Client: A tryptophan on a helix stands out at this site, amid many charged residues. The target is an SDR family oxidoreductase from Actinomycetes, possibly just one domain.

Target sequence: MTLSEQLPSDARIAVVTGASSGIGEATARQLATQGYHVVIGARRVDRLEKLASEIGGTALQLDVTDEDSVAAFTAVIPRASVLINNAGGAKGLAPVIDADLDDWRWMWETNVLGTLRVTKALLPKLIESGDALVVTITSVAAFEAYD

Starting antibody Fv, numbered sequentially along each chain: VH: QVQLTESGPGLVAPSQSLSITCTVSGFSLTKHMMHWVRQPPGKGLEWLVVIFAEGGPAYNSALKSRLSISKDNSKSQVFLKMNSLQTDDTAMYYCARGKSMEYWGQGTTLTVSS VL: DIELTQSPATLSVTPGDSVSLSCRASQSVSDDFHWYQQKSHESPRLLIKYISNLMSGIPSRFSGSGSGTDFTLSINSVETEDFGMYFCQQSRRVPLTFGGGTKLEIK

Predicted complex (target, then binder):
């Protein structure tokens, strides 16, 4: 059952990735108070379902590194006017002297590239809205963490 | 139906090279990363390498000098090569799909023995 | 490398008991943490991904919890098909690493 079958035809939809904690959760709550039906997606389901119930939104599991997960996530979303990318952020690796390139490639492929896949998959629906907003949030911890 | 099937030589002499193949069906290698993981008899699991959907690899640094991974998307096959085999490379070798390794093959046994 | 330490090494129980298996990481793995079951002569089977997400087809008596460095797999009312090995795994950093395993066996 798609969201278009469950929602009024004029419902505004905001998509928030990485909504299981922190800034993503707070953003999802605020968008709900602004009248959006909020679709929340993250790898951790345990906080998604509780949050969705509290804000009257829709919770979907999303793994941005899995093309089938991204396709399934976006297929049930009939339209979107806001996309908040809050999934992931690059984690700093070993000191600059001895960077492990295999670990950096892993981080890129499992965090950064996945966010771009979700944005690309939703872009036609965002453009169709005529007034879309895309915001990408980076993690402060990714810039501070060594070791 | 997602399926992964490993195949390999079974028995190899020390100092020789291993070449094993993971044949997949039910999905495209252009859309999913693939791992190789091994398990010595009676022991735990050791991750070896991943090949990403776009084709780049990431190796376990402890084994990187002896490993090479590649794939043929059109044949739905992933290949692992390991050089300079020793008896402690004896293990079950598995391929697995995805960041969280949600699908595994049945494994193929490699015995390295004179 | 991120070391995962599982405890106990062996857990002997009677069917119907509820149990918890522990896994501790040598540094934070955020939510990039997973649990696998492996029965005799079988491949590992993913039970729970990202700490708490139960895989399709896995009974609801299994649950996962924890954060950062300390993680727990819980089985509420163990059944005979649950006996076997359990491994934790992190996918935060290369090399990806597994714990040494906890054997769940019949008392």
């Amino acid at each position: 059952m798609t969201l278009s079958e469950q929602l009024p035809s004029d419902a505004r939809i905001a998509v928030v990735t990485g909504a299981s904690s922190g800034i993503g959760e707070a953003t999802a709550r605020q968008l709900a108070t602004q009248g959006y039906h909020v679709v929340i997606g993250a790898r951790r389901v345990d906080r998604l379902e509780k949050l969705a119930s509290e804000i009257g939104g829709t919770a979907l599991q999303l793994d941005v590194t899995d093309e089938d997960s991204v396709a399934a996530f976006t297929a049930v979303i009939p339209r979107a006017s806001v996309l908040i990318n809050n999934a992931g952020g690059a984690k700093g690796l070993a000191p600059v002297i001895d960077a492990d390139l295999d670990d950096w490639r892993w981080m890129w492929e499992t965090n950064v590239l996945g966010t771009l896949r979700v944005t690309k998959a939703l872009l036609p629906k965002l453009i169709e809205s005529g007034d879309a907003l895309v915001v990408t949030i980076t993690s402060v911890a990714a810039f501070e963490a060594y070791d | 139906q997602v399926q992964l099937t490993e195949s390999g030589p079974g028995l190899v002499a020390p100092s020789q090279s291993l070449s094993i193949t993971c044949t997949v069906s039910g999905f495209s290698l252009t859309k999913h990363m693939m791992h190789w993981v091994r398990q010595p008899p009676g022991k735990g699991l050791e991750w070896l390498v991943v090949i990403f959907a776009e084709g780049g690899p990431a190796y376990n640094s402890a084994l990187k000098s002896r490993l090479s991974i590649s794939k043929d998307n059109s044949k739905s096959q992933v290949f692992l090569k390991m050089n300079s085999l020793q008896t402690d490379d004896t293990a079950m070798y598995y391929c697995a799909r995805g960041k969280s390794m949600e699908y595994w093959g049945q494994g193929t046994t490699l015995t390295v023995s004179s | 490398d991120i070391e995962l330490t599982q405890s106990p090494a062996t857990l002997s129980v009677t069917p119907g008991d509820s149990v918890s298996l522990s896994c501790r990481a040598s540094q934070s793995v955020s939510d990039d943490f997973h649990w696998y079951q492996q029965k005799s002569h079988e491949s590992p089977r993913l039970l729970i991904k990202y700490i708490s997400n139960l895989m399709s087809g896995i009974p609801s008596r299994f649950s996962g919890s924890g954060s950062g460095t300390d993680f727990t797999l819980s089985i509420n009312s163990v059944e005979t098909e649950d006996f076997g090995m359990y491994f934790c795994q992190q996918s935060r950093r290369v090399p990806l690493t597994f714990g040494g395993g906890t054997k769940l066996e019949i008392k």

Consultant: That is the target's W106; from here on, only antibody residues carry a chain label. All structures and binding outcomes here are computed predictions, with no assay behind them.

Client: The first step is heavy-chain K99H. The lysine, in CDR-H3, rests against W106 and T110, close to R43.

Consultant: Predicted binding is stronger, making this the current lead. Histidine keeps the packing and adds T65. Removing a positive charge beside R43 probably helps.

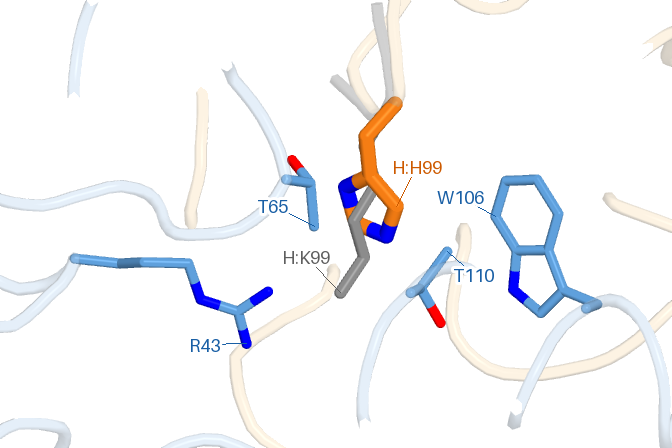
Heavy-chain K99H with R43, T65, W106 and T110; close-ups show old side chains gray, new ones orange and target residues blue. Only one of the repeated predictions is pictured each time, with dashes for its possible hydrogen bonds; a bond that most other predictions lack is treated as absent in the text.

Client: Next come heavy-chain Y59L and light-chain D31Y/D32T/S52L. The tyrosine's backbone hydrogen-bonds to D102, both aspartates pair with R43, and the serine hydrogen-bonds to R44.

Consultant: That is a far poorer predicted binder, with no reliable placement. Stripping acidic partners from an arginine patch is a plausible cause, though the replacements aren't separated.

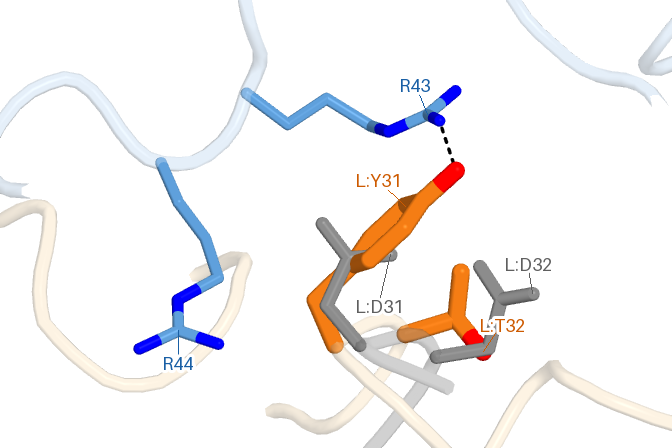
Light-chain D31Y/D32T with R43 and R44.

Client: What about heavy-chain M33R? This CDR-H1 methionine lies against W106.

Consultant: Predicted binding is essentially unchanged, so methionine stays. Arginine retains that contact and hydrogen-bonds to T110 and the E109 backbone, but nearby R117 may repel it enough to cancel the gain.

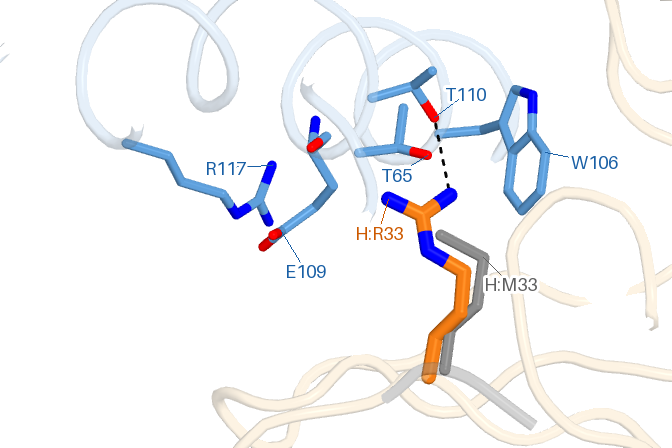
Heavy-chain M33R with W106, E109, T110 and R117.

Client: And heavy-chain P57Q with light-chain Y50L/S91G/V94F? Proline grazes D102 and R105, tyrosine contacts R43 and hydrogen-bonds to D63, serine makes a backbone hydrogen bond with W106, and valine touches D102, D103 and W106.

Consultant: The combination badly underperforms in silico. Leucine loses D63, phenylalanine stops packing against D103, and the heavy chain loses contacts with D102 and W106. Any of these could contribute.

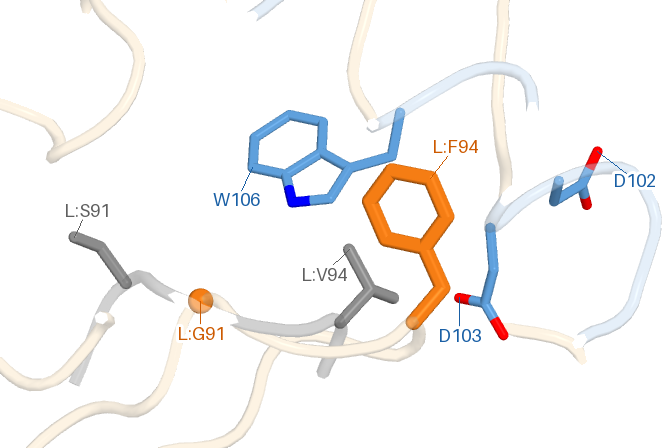
Light-chain S91G/V94F with D102, D103 and W106.

Client: Take light-chain S91Q alone, replacing that CDR-L3 serine bonded to W106.

Consultant: It is predicted to weaken binding. Glutamine preserves the backbone bond and adds packing on W106, so the contacts don't explain the decline.

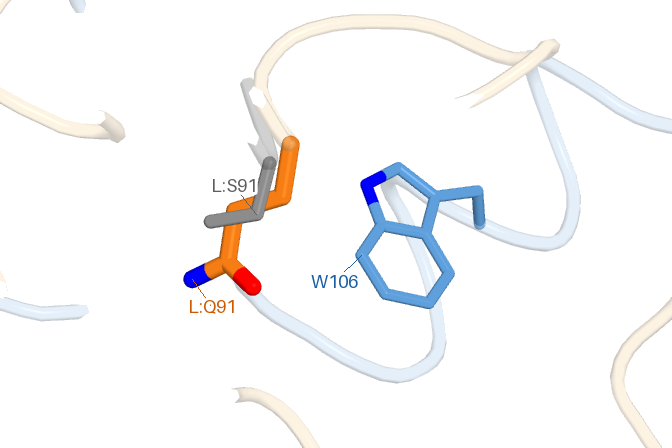
Light-chain S91Q with W106.

Client: Now heavy-chain M33R/A53G/E54D plus light-chain V94I. Methionine touches W106, alanine has no lasting contact, glutamate sits near the like-charged E109, and valine meets D102, D103 and W106.

Consultant: This is a better predicted binder and becomes the current lead. Arginine bonds to T110 and the E109 backbone, glycine stays out of contact, and aspartate remains near E109. Isoleucine keeps valine's packing, while light-chain R92 takes over the backbone bond to W106. Arginine alone made no difference, so the gain presumably involves the other replacements.

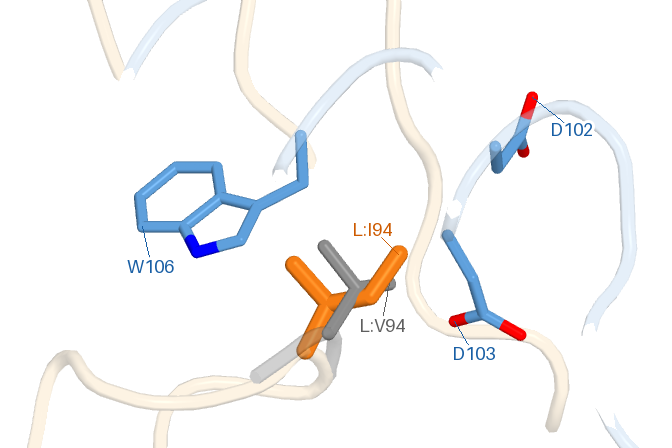
Light-chain V94I with D102, D103 and W106.

Client: How does heavy-chain R33N fare, given that arginine's bonds to E109 and T110?

Consultant: Predicted binding is weaker. Asparagine makes no sustained contact. Methionine and arginine both reach the target, suggesting that length matters here.

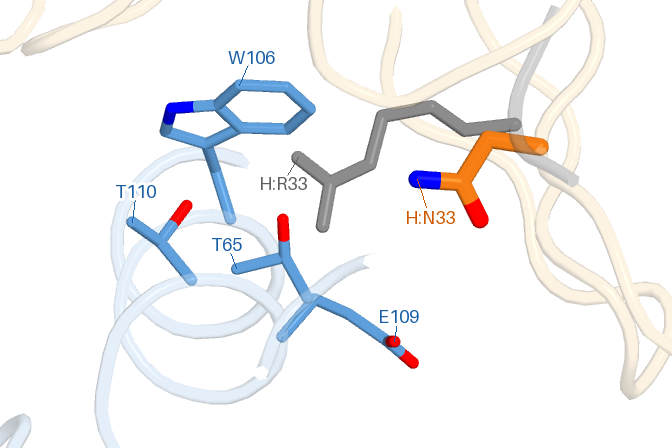
Heavy-chain R33N with W106, E109 and T110.

Client: Consider light-chain D31N/R92K/R93D/L96P. Aspartate now pairs with R44, the arginines cover K91, G92 and A94, and leucine lies against W106.

Consultant: It is predicted to weaken binding sharply, and no dependable pose emerges. Losing the salt bridge could be responsible, as could proline distorting CDR-L3.

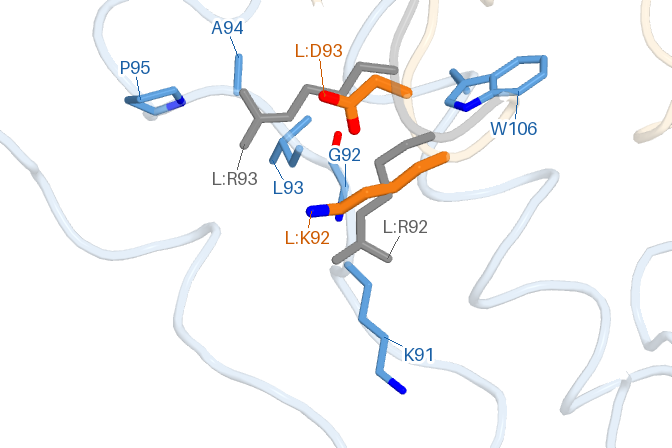
Light-chain R92K/R93D, overlaid on the earlier design's pose, with K91, G92, A94 and W106.

Client: Then heavy-chain K31A/F52Y with light-chain D31W/N53I? Lysine touches E67, phenylalanine spans R105, W106 and E109, aspartate pairs with R44, and asparagine bonds to the R43 backbone.

Consultant: Predicted binding is much weaker, and the antibody's position is uncertain. Two hydrophobic side chains replace polar partners of the arginine loop, likely a poor match, but no single replacement can be blamed.

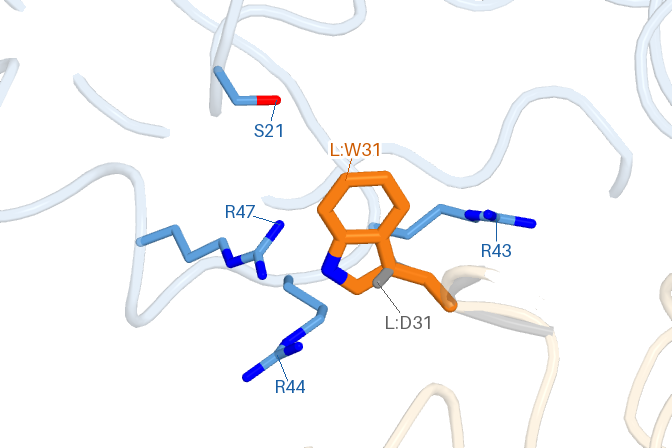
Light-chain D31W, overlaid on the earlier design's pose, with R43, R44 and R47.

Client: What of light-chain D31Q by itself, at that CDR-L1 salt bridge to R44?

Consultant: It underperforms heavily in silico, without a convincing pose. Glutamine can hydrogen-bond but is neutral, so the negative charge probably matters. That fits the tyrosine, asparagine and tryptophan variants too.

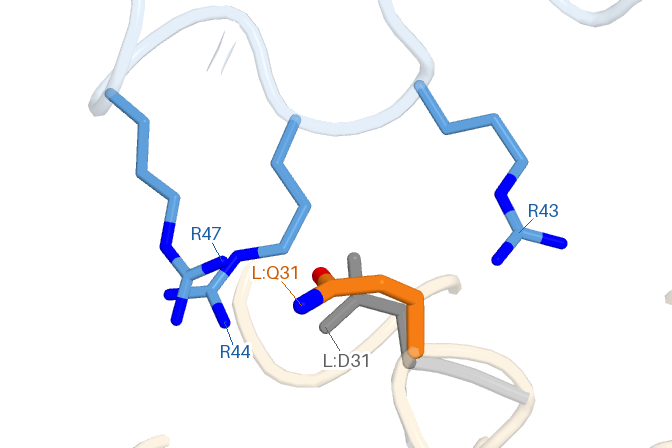
Light-chain D31Q, overlaid on the earlier design's pose, with R43, R44 and R47.

Client: Next is heavy-chain F52L, where the CDR-H2 ring lies across R105, W106 and E109.

Consultant: The result is a poorer predicted binder. Leucine touches the same residues, but light-chain R92 loses its contacts. A flat aromatic face may fit this helix better.

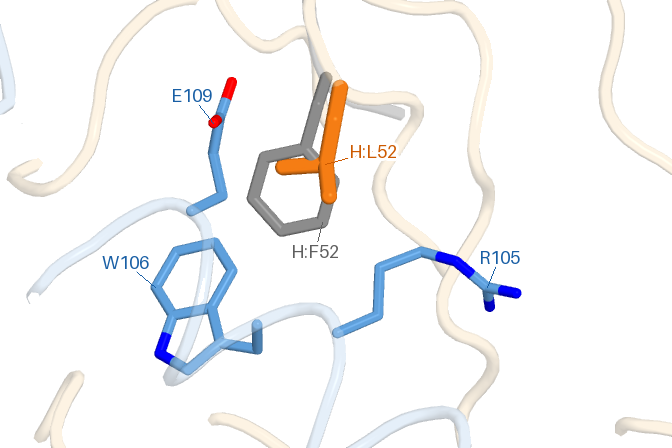
Heavy-chain F52L with R105, W106 and E109.

Client: And heavy-chain F52D/E102Y with light-chain S91F/R93M? Besides that ring, these replace a glutamate near D66, a serine now just brushing W106, and an arginine against G92 and A94.

Consultant: Predicted binding is far weaker, with no trustworthy arrangement. Aspartate would remove the ring and put negative charge near E109, though the other replacements may share responsibility.

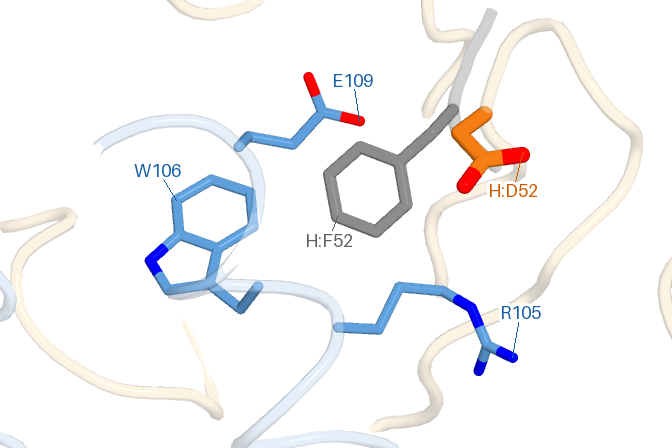
Heavy-chain F52D with R105, W106 and E109.

Client: How about light-chain L96I, at the CDR-L3 leucine touching W106?

Consultant: The two are about level in silico, so leucine stays. Isoleucine also contacts W106, and its similar size and hydrophobicity apparently suffice.

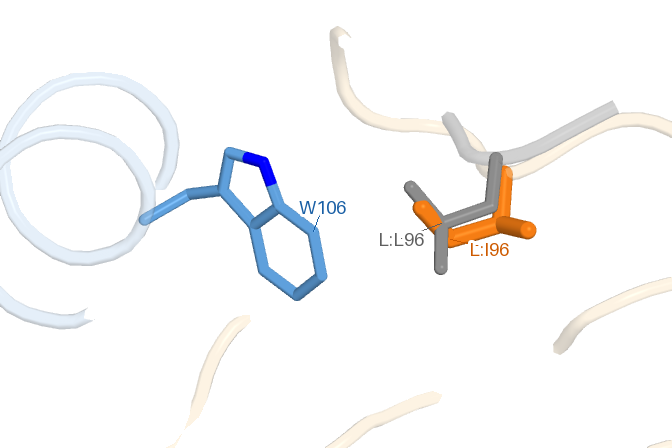
Light-chain L96I with W106.

Client: Take heavy-chain P57V and light-chain S52D/S91R/L96Q. Proline now contacts R105, the serines bond to R44 and skim W106, respectively, and leucine packs against W106.

Consultant: This is a much poorer predicted binder, with no credible docking. Crowding polar groups around W106 may hurt, as may an aspartate near D46; their effects can't be disentangled.

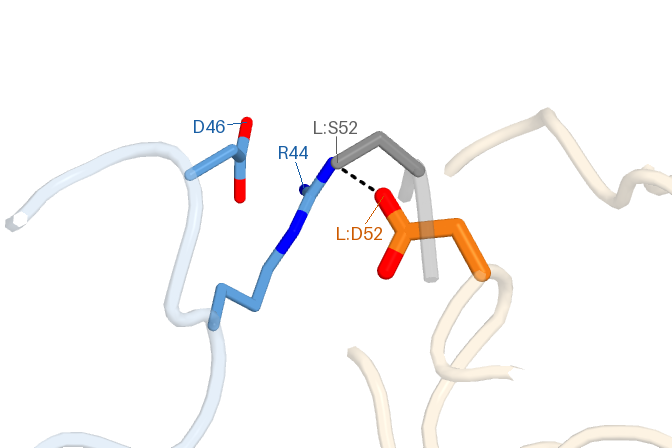
Light-chain S52D with R44 and D46.

Client: What does heavy-chain H99K do? Histidine sits against T65, W106 and T110.

Consultant: Restoring lysine is predicted to weaken binding greatly. It bonds to T65 and touches D66 and T110, but leaves W106 and again brings positive charge near R43. This supports the idea that histidine relieves repulsion.

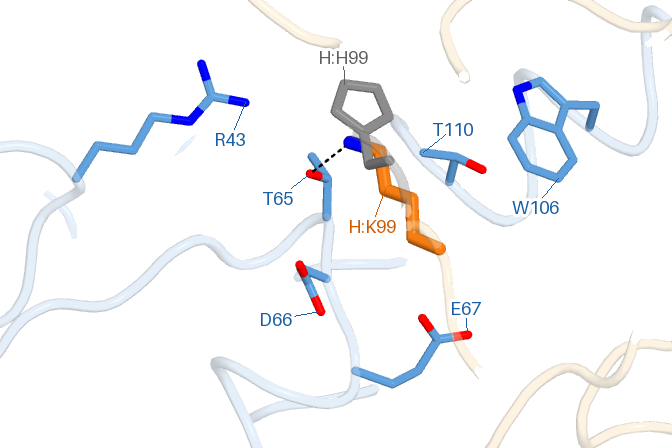
Heavy-chain H99K with R43, T65, D66, W106 and T110.

Client: Which design is best overall?

Consultant: The one with heavy-chain M33R/A53G/E54D/K99H and light-chain V94I. It far outperforms the start in silico, although confidence in its modelled interface is only moderate.

Its sequence: VH: QVQLTESGPGLVAPSQSLSITCTVSGFSLTKHRMHWVRQPPGKGLEWLVVIFGDGGPAYNSALKSRLSISKDNSKSQVFLKMNSLQTDDTAMYYCARGHSMEYWGQGTTLTVSS VL: DIELTQSPATLSVTPGDSVSLSCRASQSVSDDFHWYQQKSHESPRLLIKYISNLMSGIPSRFSGSGSGTDFTLSINSVETEDFGMYFCQQSRRIPLTFGGGTKLEIK

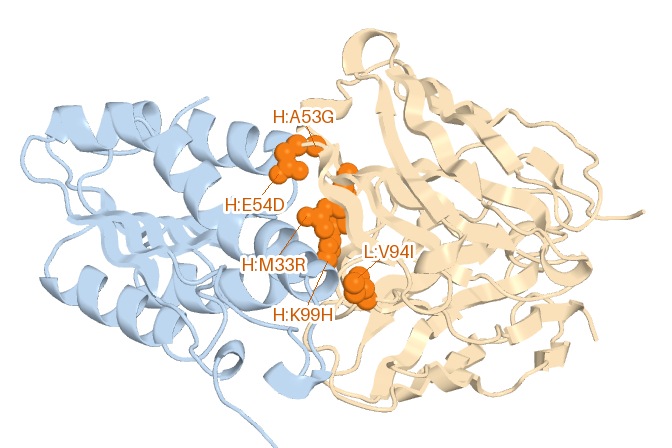
The final complex, target pale blue and binder pale orange, with side chains differing from the start as orange spheres.

Client: So what does this target want from a binder?

Consultant: The predictions favor a largely nonpolar cradle for W106: phenylalanine at heavy-chain 52, histidine at heavy-chain 99, and leucine or isoleucine at light-chain 96. Heavy-chain 33 appears to need a long side chain, and serine is preferred over glutamine at light-chain 91.

At R43 and R44, they favor acidic and polar partners, most clearly light-chain D31. Light-chain D32, Y50, S52 and N53 also make contact there, and light-chain I94 packs against D102, D103 and W106, but none is tested alone.

They argue against neutralizing light-chain D31, placing lysine beside R43, shortening heavy-chain 33 to asparagine, or losing the ring at heavy-chain 52. Extra contacts alone do not ensure stronger predicted binding.